A surface that mixes charged and oily side chains poses a problem for any binder: it must cover the oily ones while compensating each charge it takes out of water. Here that surface belongs to a DUF3887 domain-containing protein from Roseovarius, and the binder is a nanobody. All structures and outcomes below are model predictions, with no experimental test behind them.

Target sequence: MFRLFAALLSLLAVSLATPSTAQEPPESIFRDYEHMRSVMDDGMMNRKIVMLMRAFGASDEMTTEELQRLEAQVQALFPQPLETVEIVKSEKLGENWTREMYVYYSGIDYIYAFALFHTRPDAVIAVNFKFNTDPMALLAEF

Starting nanobody: DVQLQESGGGLVQAGGSLRLSCAASGSISDFYKMGWWRQAPGKEREFVARILVGVNTKLADSVKGRFTISIDSAENTLALQMNRLKPEDTAVYYCFASTYERYWGQGTQVTVSS

This is the structural model for those sequences.
């Protein structure tokens, strides 16, 4: 990962990784469950997939180009915002771990999401996040 | 601040193996996610593997069946075992770890000759 550079600093970045700089804001970390859900619902309902996936930590696994292609695919399948959300399934794993499946829809246009998260006293950590138009793919996570 | 240091890179013939290690300042148990990316000259960085600590692992399709990611609790290191190496695996390999913030190592060169 490379950051803001002066011309001289960018030449150094070409030959070596740059020195450590200020860290990017944390991904996957939310104030609480309500904050996580607000970000999730906005991303899913408004098909803001690049923002959504980054908020849930996808930058550790996907490039910007991959995320942009995924967003284009979702927006082609769902050209209008989705208006309704429901929790399909919610299951505790011990005391502080939860896995949940959600559905977002307008009419008969359905898309589903899955989150695995760790609830701490001061934060909610999203450990895994997926979405799919096939609900069976996400129900298998239970 | 957290510092990550990769080791284990080098030159190897195609079909050979290497084991990369990533040592962290402080306890590895403080991270919820660790992993590896790589960058070949003139290319974008590419995801290789990650571990959600205590949960599961994921590998890029291009390395499945050849690479294994693990944590060595006794040595307090993240490891990447790379088997059946190919010339296209030639790259600088970067370790990363995430807590509240995301941290990167300096990278270690892996060169696979035919």
């Amino acid at each position: 990962m490379f950051r803001l550079f002066a011309a001289l600093l960018s030449l150094l970045a070409v030959s070596l990784a740059t020195p450590s700089t200020a860290q990017e804001p944390p991904e996957s970390i939310f104030r609480d469950y309500e904050h996580m859900r607000s970000v999730m619902d906005d991303g899913m309902m408004n098909r803001k997939i690049v923002m959504l996936m980054r908020a849930f930590g996808a930058s550790d696994e996907m490039t910007t180009e991959e995320l942009q292609r995924l967003e284009a695919q979702v927006q082609a399948l769902f050209p209008q915002p989705l208006e309704t959300v429901e929790i399909v399934k919610s299951e505790k794993l011990g005391e502080n771990w939860t896995r949940e499946m959600y559905v977002y829809y307008s009419g008969i246009d359905y898309i589903y999401a899955f989150a695995l998260f760790h609830t701490r006293p001061d934060a909610v950590i999203a450990v895994n996040f997926k979405f799919n138009t096939d609900p069976m793919a996400l129900l298998a996570e239970f | 601040d957290v510092q990550l240091q990769e080791s284990g890179g080098g030159l190897v013939q195609a079909g050979g193996s290497l084991r990369l290690s990533c040592a962290a300042s402080g306890s590895i148990s403080d991270f919820y996610k660790m992993g590896w990316w790589r960058q070949a000259p003139g290319k974008e960085r590419e995801f290789v593997a990650r571990i959600l600590v205590g949960v599961n692992t994921k590998l890029a399709d291009s390395v499945k069946g050849r690479f294994t990611i693990s944590i060595d609790s006794a040595e307090n290191t993240l490891a990447l075992q790379m088997n059946r190496l190919k010339p296209e695996d030639t790259a600088v390999y970067y370790c990363f770890a995430s807590t509240y913030e995301r941290y990167w190592g300096q990278g270690t060169q892996v060169t696979v000759s035919s």

Residues are numbered sequentially along each chain, not by an antibody scheme. Each mutant is compared with the parent sequence, the best design so far. The starting nanobody has no reliably predicted pose, so its contacts are unknown.

## Mutant 1: positions 50 and 52

In the binder's CDR2 loop, Arg50 goes to Gly and Leu52 to Met. The double change is predicted to hurt binding. The pose stays uncertain, leaving no contacts to explain why, and the parent stands.

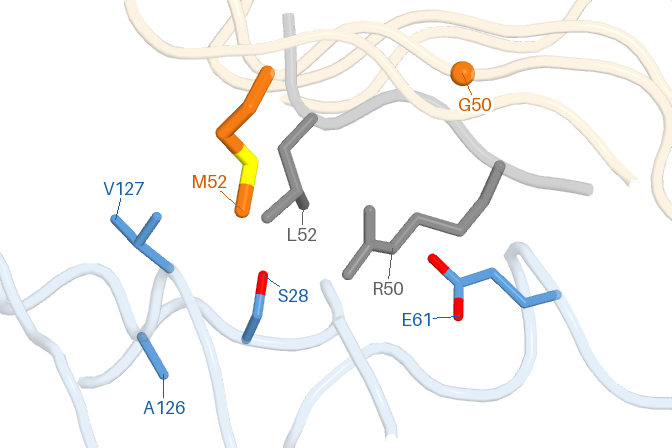
Arg50 to Gly and Leu52 to Met near target Ser28, Glu61 and Val127, with old side chains gray, new ones orange and target residues blue. In every panel, a dashed line is a polar contact in that particular model; the text goes by what most predictions agree on, which may be fewer bonds.

## Mutant 2: positions 32 and 100

Tyr32 to Arg in CDR1 accompanies Tyr100 to Trp in CDR3. With both present, the binder's hold is expected to loosen. One ring gives way to a charge and another grows, but without a dependable pose neither can be blamed. Both edits are dropped.

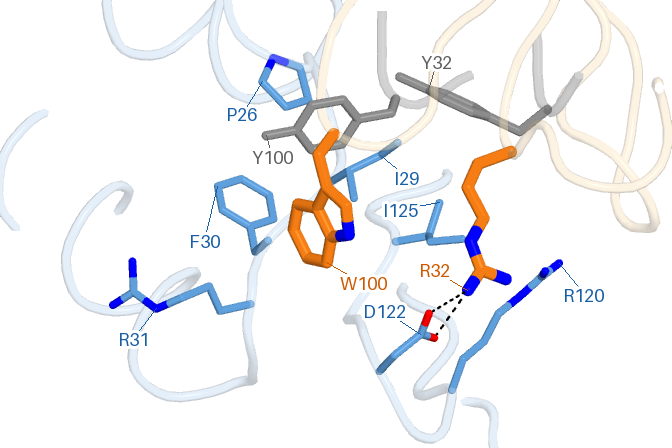
Tyr32 to Arg and Tyr100 to Trp, with target Pro26, Ile29, Arg120 and Ile125.

## Mutant 3: position 100

Tyr100 to Trp is now tried alone. Binding drops, per the model. No pose emerges, but the larger ring appears unhelpful even without Arg32, and Tyr stays.

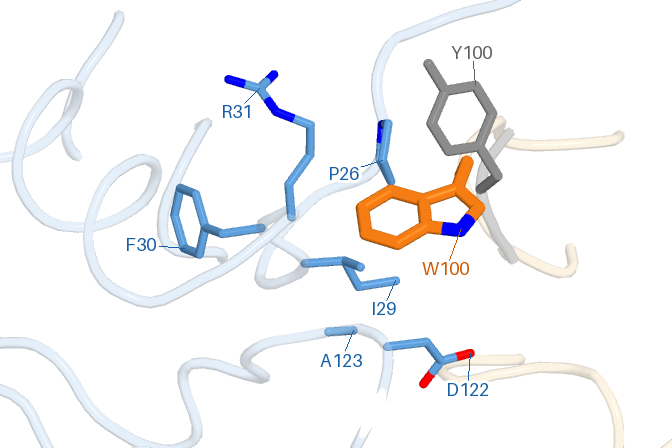
Tyr100 to Trp, with the old binder laid onto the new pose near target Pro26, Ile29 and Phe30.

## Mutant 4: positions 101 and 102

Glu101 to Arg and Arg102 to Asp reverse two adjacent charges in CDR3. The swap is predicted to weaken binding. Net charge is unchanged, so placement may matter, though no trustworthy pose shows how. The parent is kept.

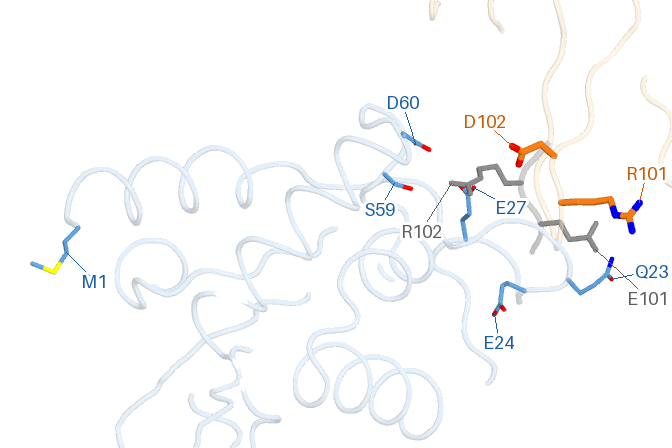
Glu101 to Arg and Arg102 to Asp, with target Gln23, Glu24, Glu27 and Asp60.

## Mutant 5: positions 50 and 102

Arg50 to Lys and Arg102 to Tyr remove two of the binder's guanidinium groups. Provided both are made, the modelled grip slackens. Contacts remain unknown, and neither edit is carried forward.

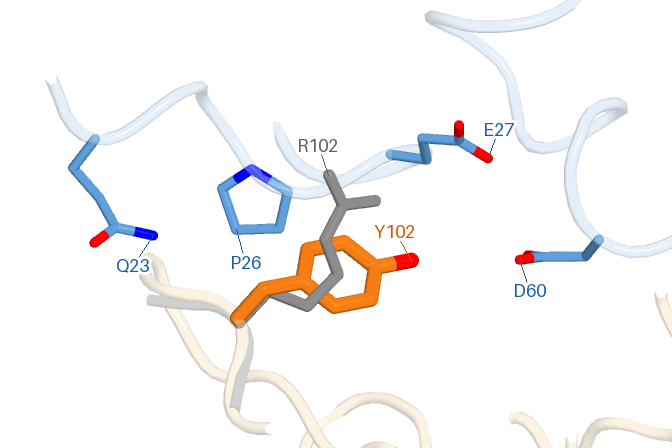
Arg102 to Tyr, with the old binder laid onto the new pose near target Pro26, Glu27 and Asp60.

## Mutant 6: positions 55 and 101

Next come Val55 to Phe in CDR2 and Glu101 to Met in CDR3. Predicted binding rises, and a credible pose appears. Phe55 rests against target Trp97 and Leu116, while Met101 meets target Gln23. The ring plausibly covers an oily patch, and losing a carboxylate may ease the approach to an acidic region; either could account for the gain. This mutant becomes the parent.

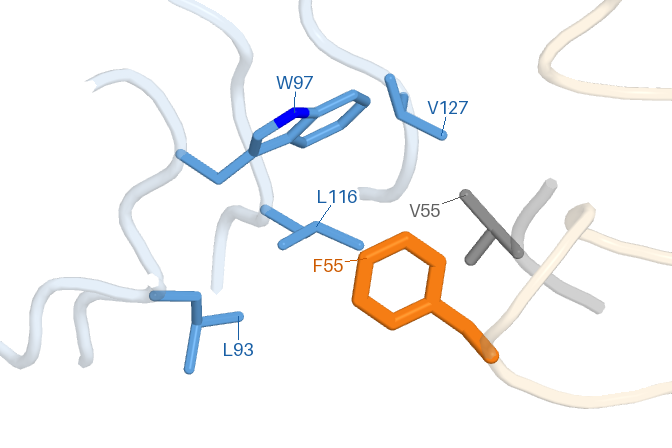
Val55 to Phe, with target Leu93, Trp97, Leu116 and Val127.

## Mutant 7: positions 50 and 55

Arg50, salt-bridged to target Glu61, goes to His. Phe55, lying on target Trp97 and Leu116, goes to Asp. The change is predicted to hurt binding badly, and the pose is no longer reliable. His is short and mostly neutral, and Asp puts a charge against oily side chains, so both are suspects. The parent stands.

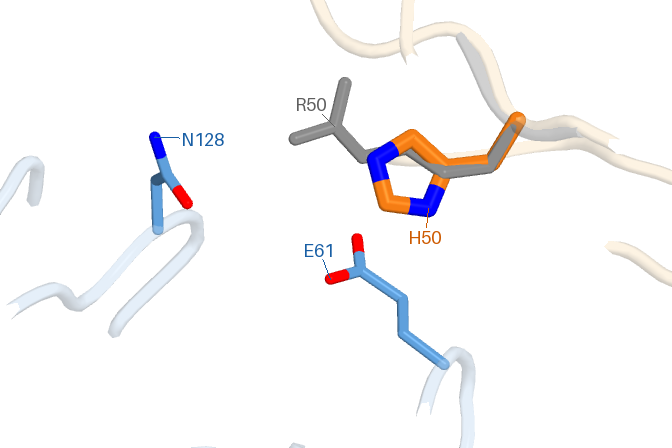
Arg50 to His, with the mutant laid onto the earlier pose near target Glu61 and Asn128.

## Mutant 8: position 100

The edit is Tyr100 to Asn, replacing a ring that leans on target Ile29. With Asn there, the hold is expected to loosen greatly, and the binder has no definite placement. A small amide probably cannot supply the same packing. Since Trp also fared worse earlier, size alone seems insufficient, and Tyr remains.

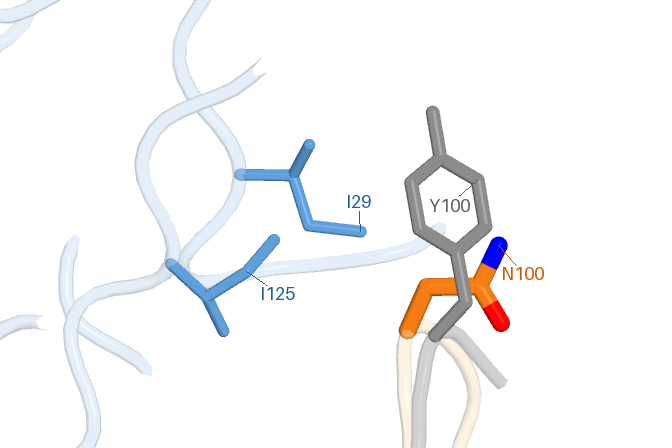
Tyr100 to Asn, with the mutant laid onto the earlier pose near target Ile29 and Ile125.

## Mutant 9: position 50

Arg50 to Tyr alters only the residue that packs and pairs with target Glu61. Binding falls steeply, per the model, and the pose becomes uncertain. The lost salt bridge is a likely cause. Gly, Lys and His also appeared in poorer mutants, though always beside another edit; Lys keeps the charge, so arginine's reach may count too. Arg50 stays.

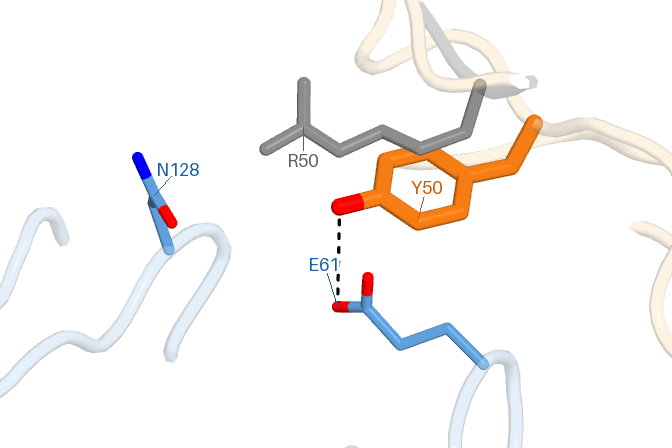
Arg50 to Tyr, with target Glu61 and Asn128.

## Mutant 10: positions 52 and 53

Leu52, which touches target Asn128, goes to Ile, and Val53, which has no consistent target contact, goes to Asp. Together they are predicted to do great harm to binding. No dependable pose survives. Altered branching or the new charge might disturb CDR2, but the contacts cannot say which. The mutant is discarded.

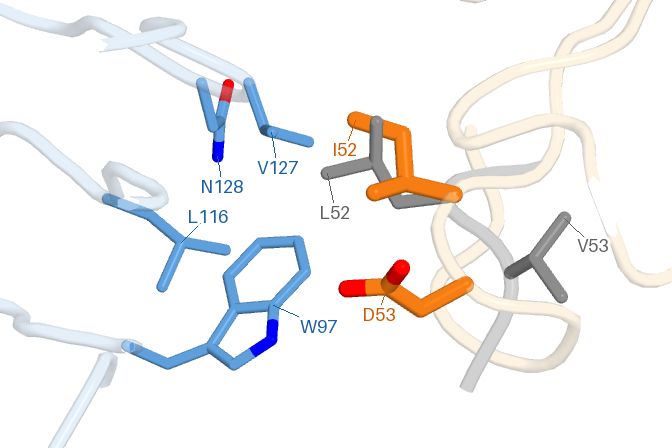
Leu52 to Ile and Val53 to Asp, with the mutant laid onto the earlier pose near target Trp97, Leu116, Val127 and Asn128.

## Mutant 11: positions 33 and 52

Lys33 in CDR1, salt-bridged to target Asp60, goes to Arg, while Leu52, against target Asn128, again goes to Ile. With this pair, the hold is expected to tighten greatly.

The pose shifts. Arg33 keeps the bridge and adds hydrogen bonds to target Ser28 and the backbone of target Ala126 and Val127; Ile52 still touches Asn128. Binder Asn56 gains a hydrogen bond to target Glu141, and binder Met101 reaches target Pro26. Guanidinium can donate bonds in several directions, a plausible source of the gain, although Arg33 is not isolated. Ile52 is tolerated here, casting suspicion on Asp53 in mutant 10. Both edits enter the parent.

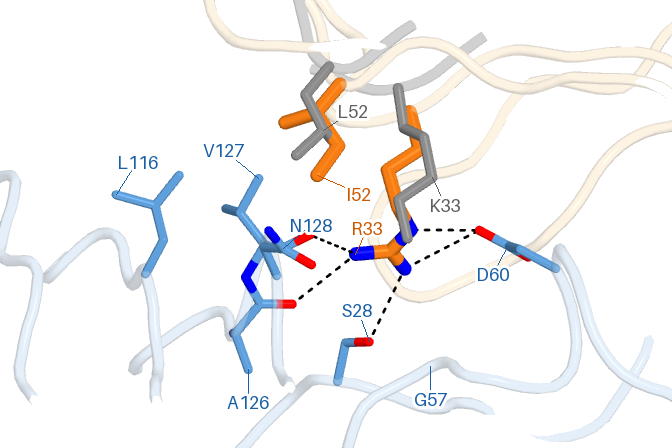
Lys33 to Arg and Leu52 to Ile, with target Ser28, Asp60, Ala126, Val127 and Asn128.

## Mutant 12: position 32

Tyr32 goes to Ile. The tyrosine sits among target Trp97, His118, Ile125 and Val127 and hydrogen-bonds to target His118 and Arg120. Modelled binding drops sharply, taking the well-defined pose with it. Ile is oily but has neither a flat ring nor a hydroxyl, and this niche probably rewards both. Tyr32 is retained.

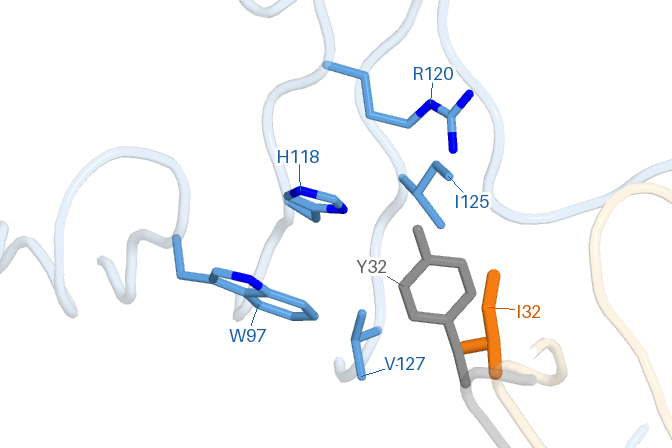
Tyr32 to Ile, with target Trp97, His118, Arg120, Ile125 and Val127.

## Mutant 13: positions 33 and 55

Arg33, which links target Ser28, Asp60, Ala126 and Val127, returns to Lys. Phe55, now on target Leu93, Trp97 and Leu116, goes to Ile. The change is predicted to weaken binding severely, with no clear pose left. Lys likely sustains fewer hydrogen bonds and Ile covers less surface, but their shares cannot be separated. The parent is unchanged.

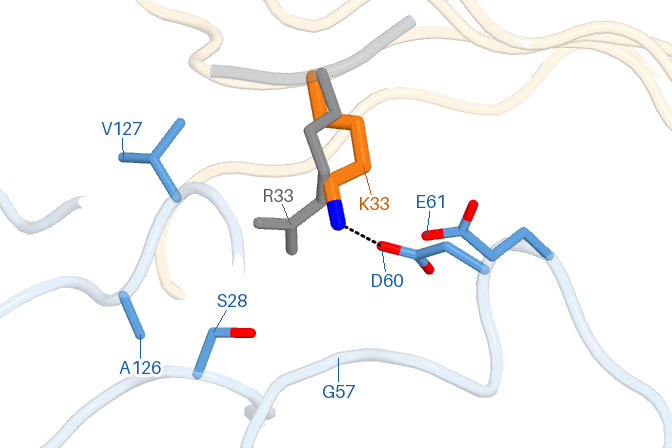
Arg33 to Lys, with target Ser28, Asp60, Ala126 and Val127.

## Mutant 14: position 98

Ser98 in CDR3, hydrogen-bonded to target Asp60, goes to Arg. Provided Arg98 is present, the predicted hold tightens. It packs against target Glu27 and Asp60 and forms salt bridges with both, so a long cation spanning two acids is the likely benefit.

Other contacts rearrange. Binder Ile52 gains target Val127, Tyr100 gains target Pro26, and Arg102 bonds to the backbone of target Ser59. Binder Phe55 loses target Leu93, Asn56 loses target Glu141, and Arg102 stops packing on target Asp60. Arg98 joins the parent.

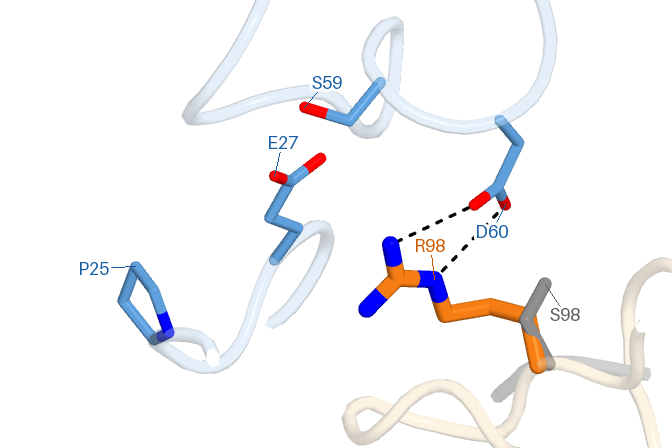
Ser98 to Arg, with target Pro25, Glu27, Ser59 and Asp60.

## Mutant 15: positions 55 and 98

Phe55, on target Trp97 and Leu116, goes to Tyr, and Arg98, bridging target Glu27 and Asp60, goes to Lys. Binding falls a long way, per the model.

Tyr55 keeps Leu116 and hydrogen-bonds to target Glu141 but leaves Trp97. Lys98 keeps Asp60 and bonds to target Ser28 but releases Glu27, which pairs with binder Arg102 instead. Binder Arg33, Tyr100 and Arg102 lose hydrogen bonds to the target backbone at Ala126, Glu27 and Ser59, respectively. The new polar contacts apparently fail to repay these losses, and either edit could be responsible. Neither is kept.

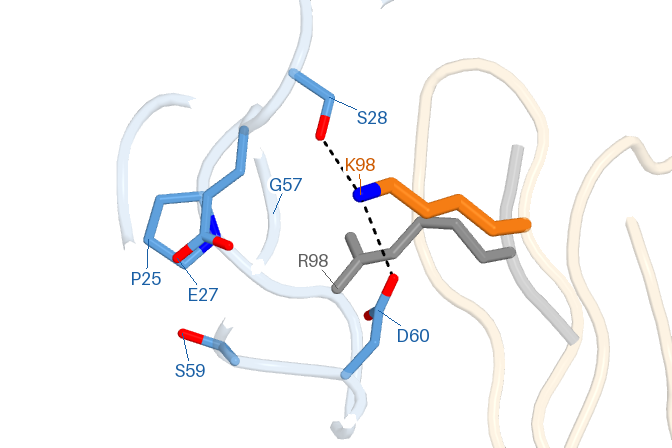
Arg98 to Lys, with target Glu27, Ser28, Ser59 and Asp60.

## What the predictions favor

The best design is mutant 14, carrying Lys33 to Arg, Leu52 to Ile, Val55 to Phe, Ser98 to Arg and Glu101 to Met. It has a confidently modelled interface and is predicted to bind far better than the start.

Final nanobody: DVQLQESGGGLVQAGGSLRLSCAASGSISDFYRMGWWRQAPGKEREFVARIIVGFNTKLADSVKGRFTISIDSAENTLALQMNRLKPEDTAVYYCFARTYMRYWGQGTQVTVSS

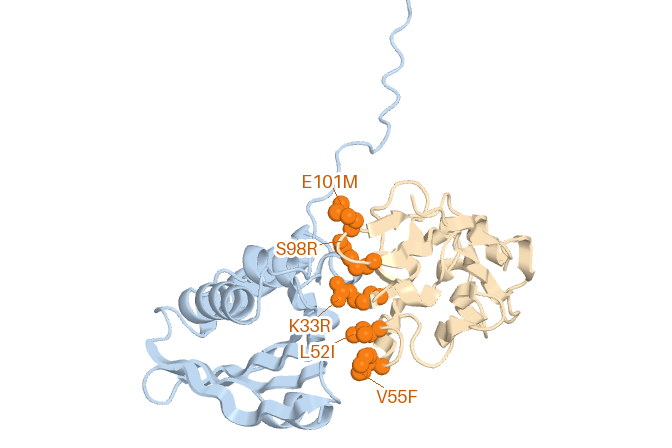
The final complex, with the target pale blue, the binder pale orange and side chains that differ from the start as orange spheres.

On the target's acidic side, the predictions favor long cations, especially arginine. Binder Arg33, Arg98 and Arg102 converge on target Asp60, with Arg98 also reaching Glu27 and Arg102 reaching Glu24. Binder Arg50 and Lys58 pair with target Glu61. Binder Trp37, Phe47 and Phe96 pack along the same stretch, though they were never varied.

On the target's strands, they favor aromatic rings: binder Tyr32 beside target Trp97 and His118, and binder Phe55 over target Trp97 and Leu116, supported by binder Ile52 on target Val127 and Asn128. The target loop around Pro26 suits the uncharged packing of binder Tyr100 and Met101.

The predictions argue most directly against Ile at binder position 32, Tyr at 50, and Asn or Trp at 100. With less certainty, because the edits came in pairs, they discourage acids at 53 and 55, Ile or Tyr at 55, and Lys in place of the interface arginines.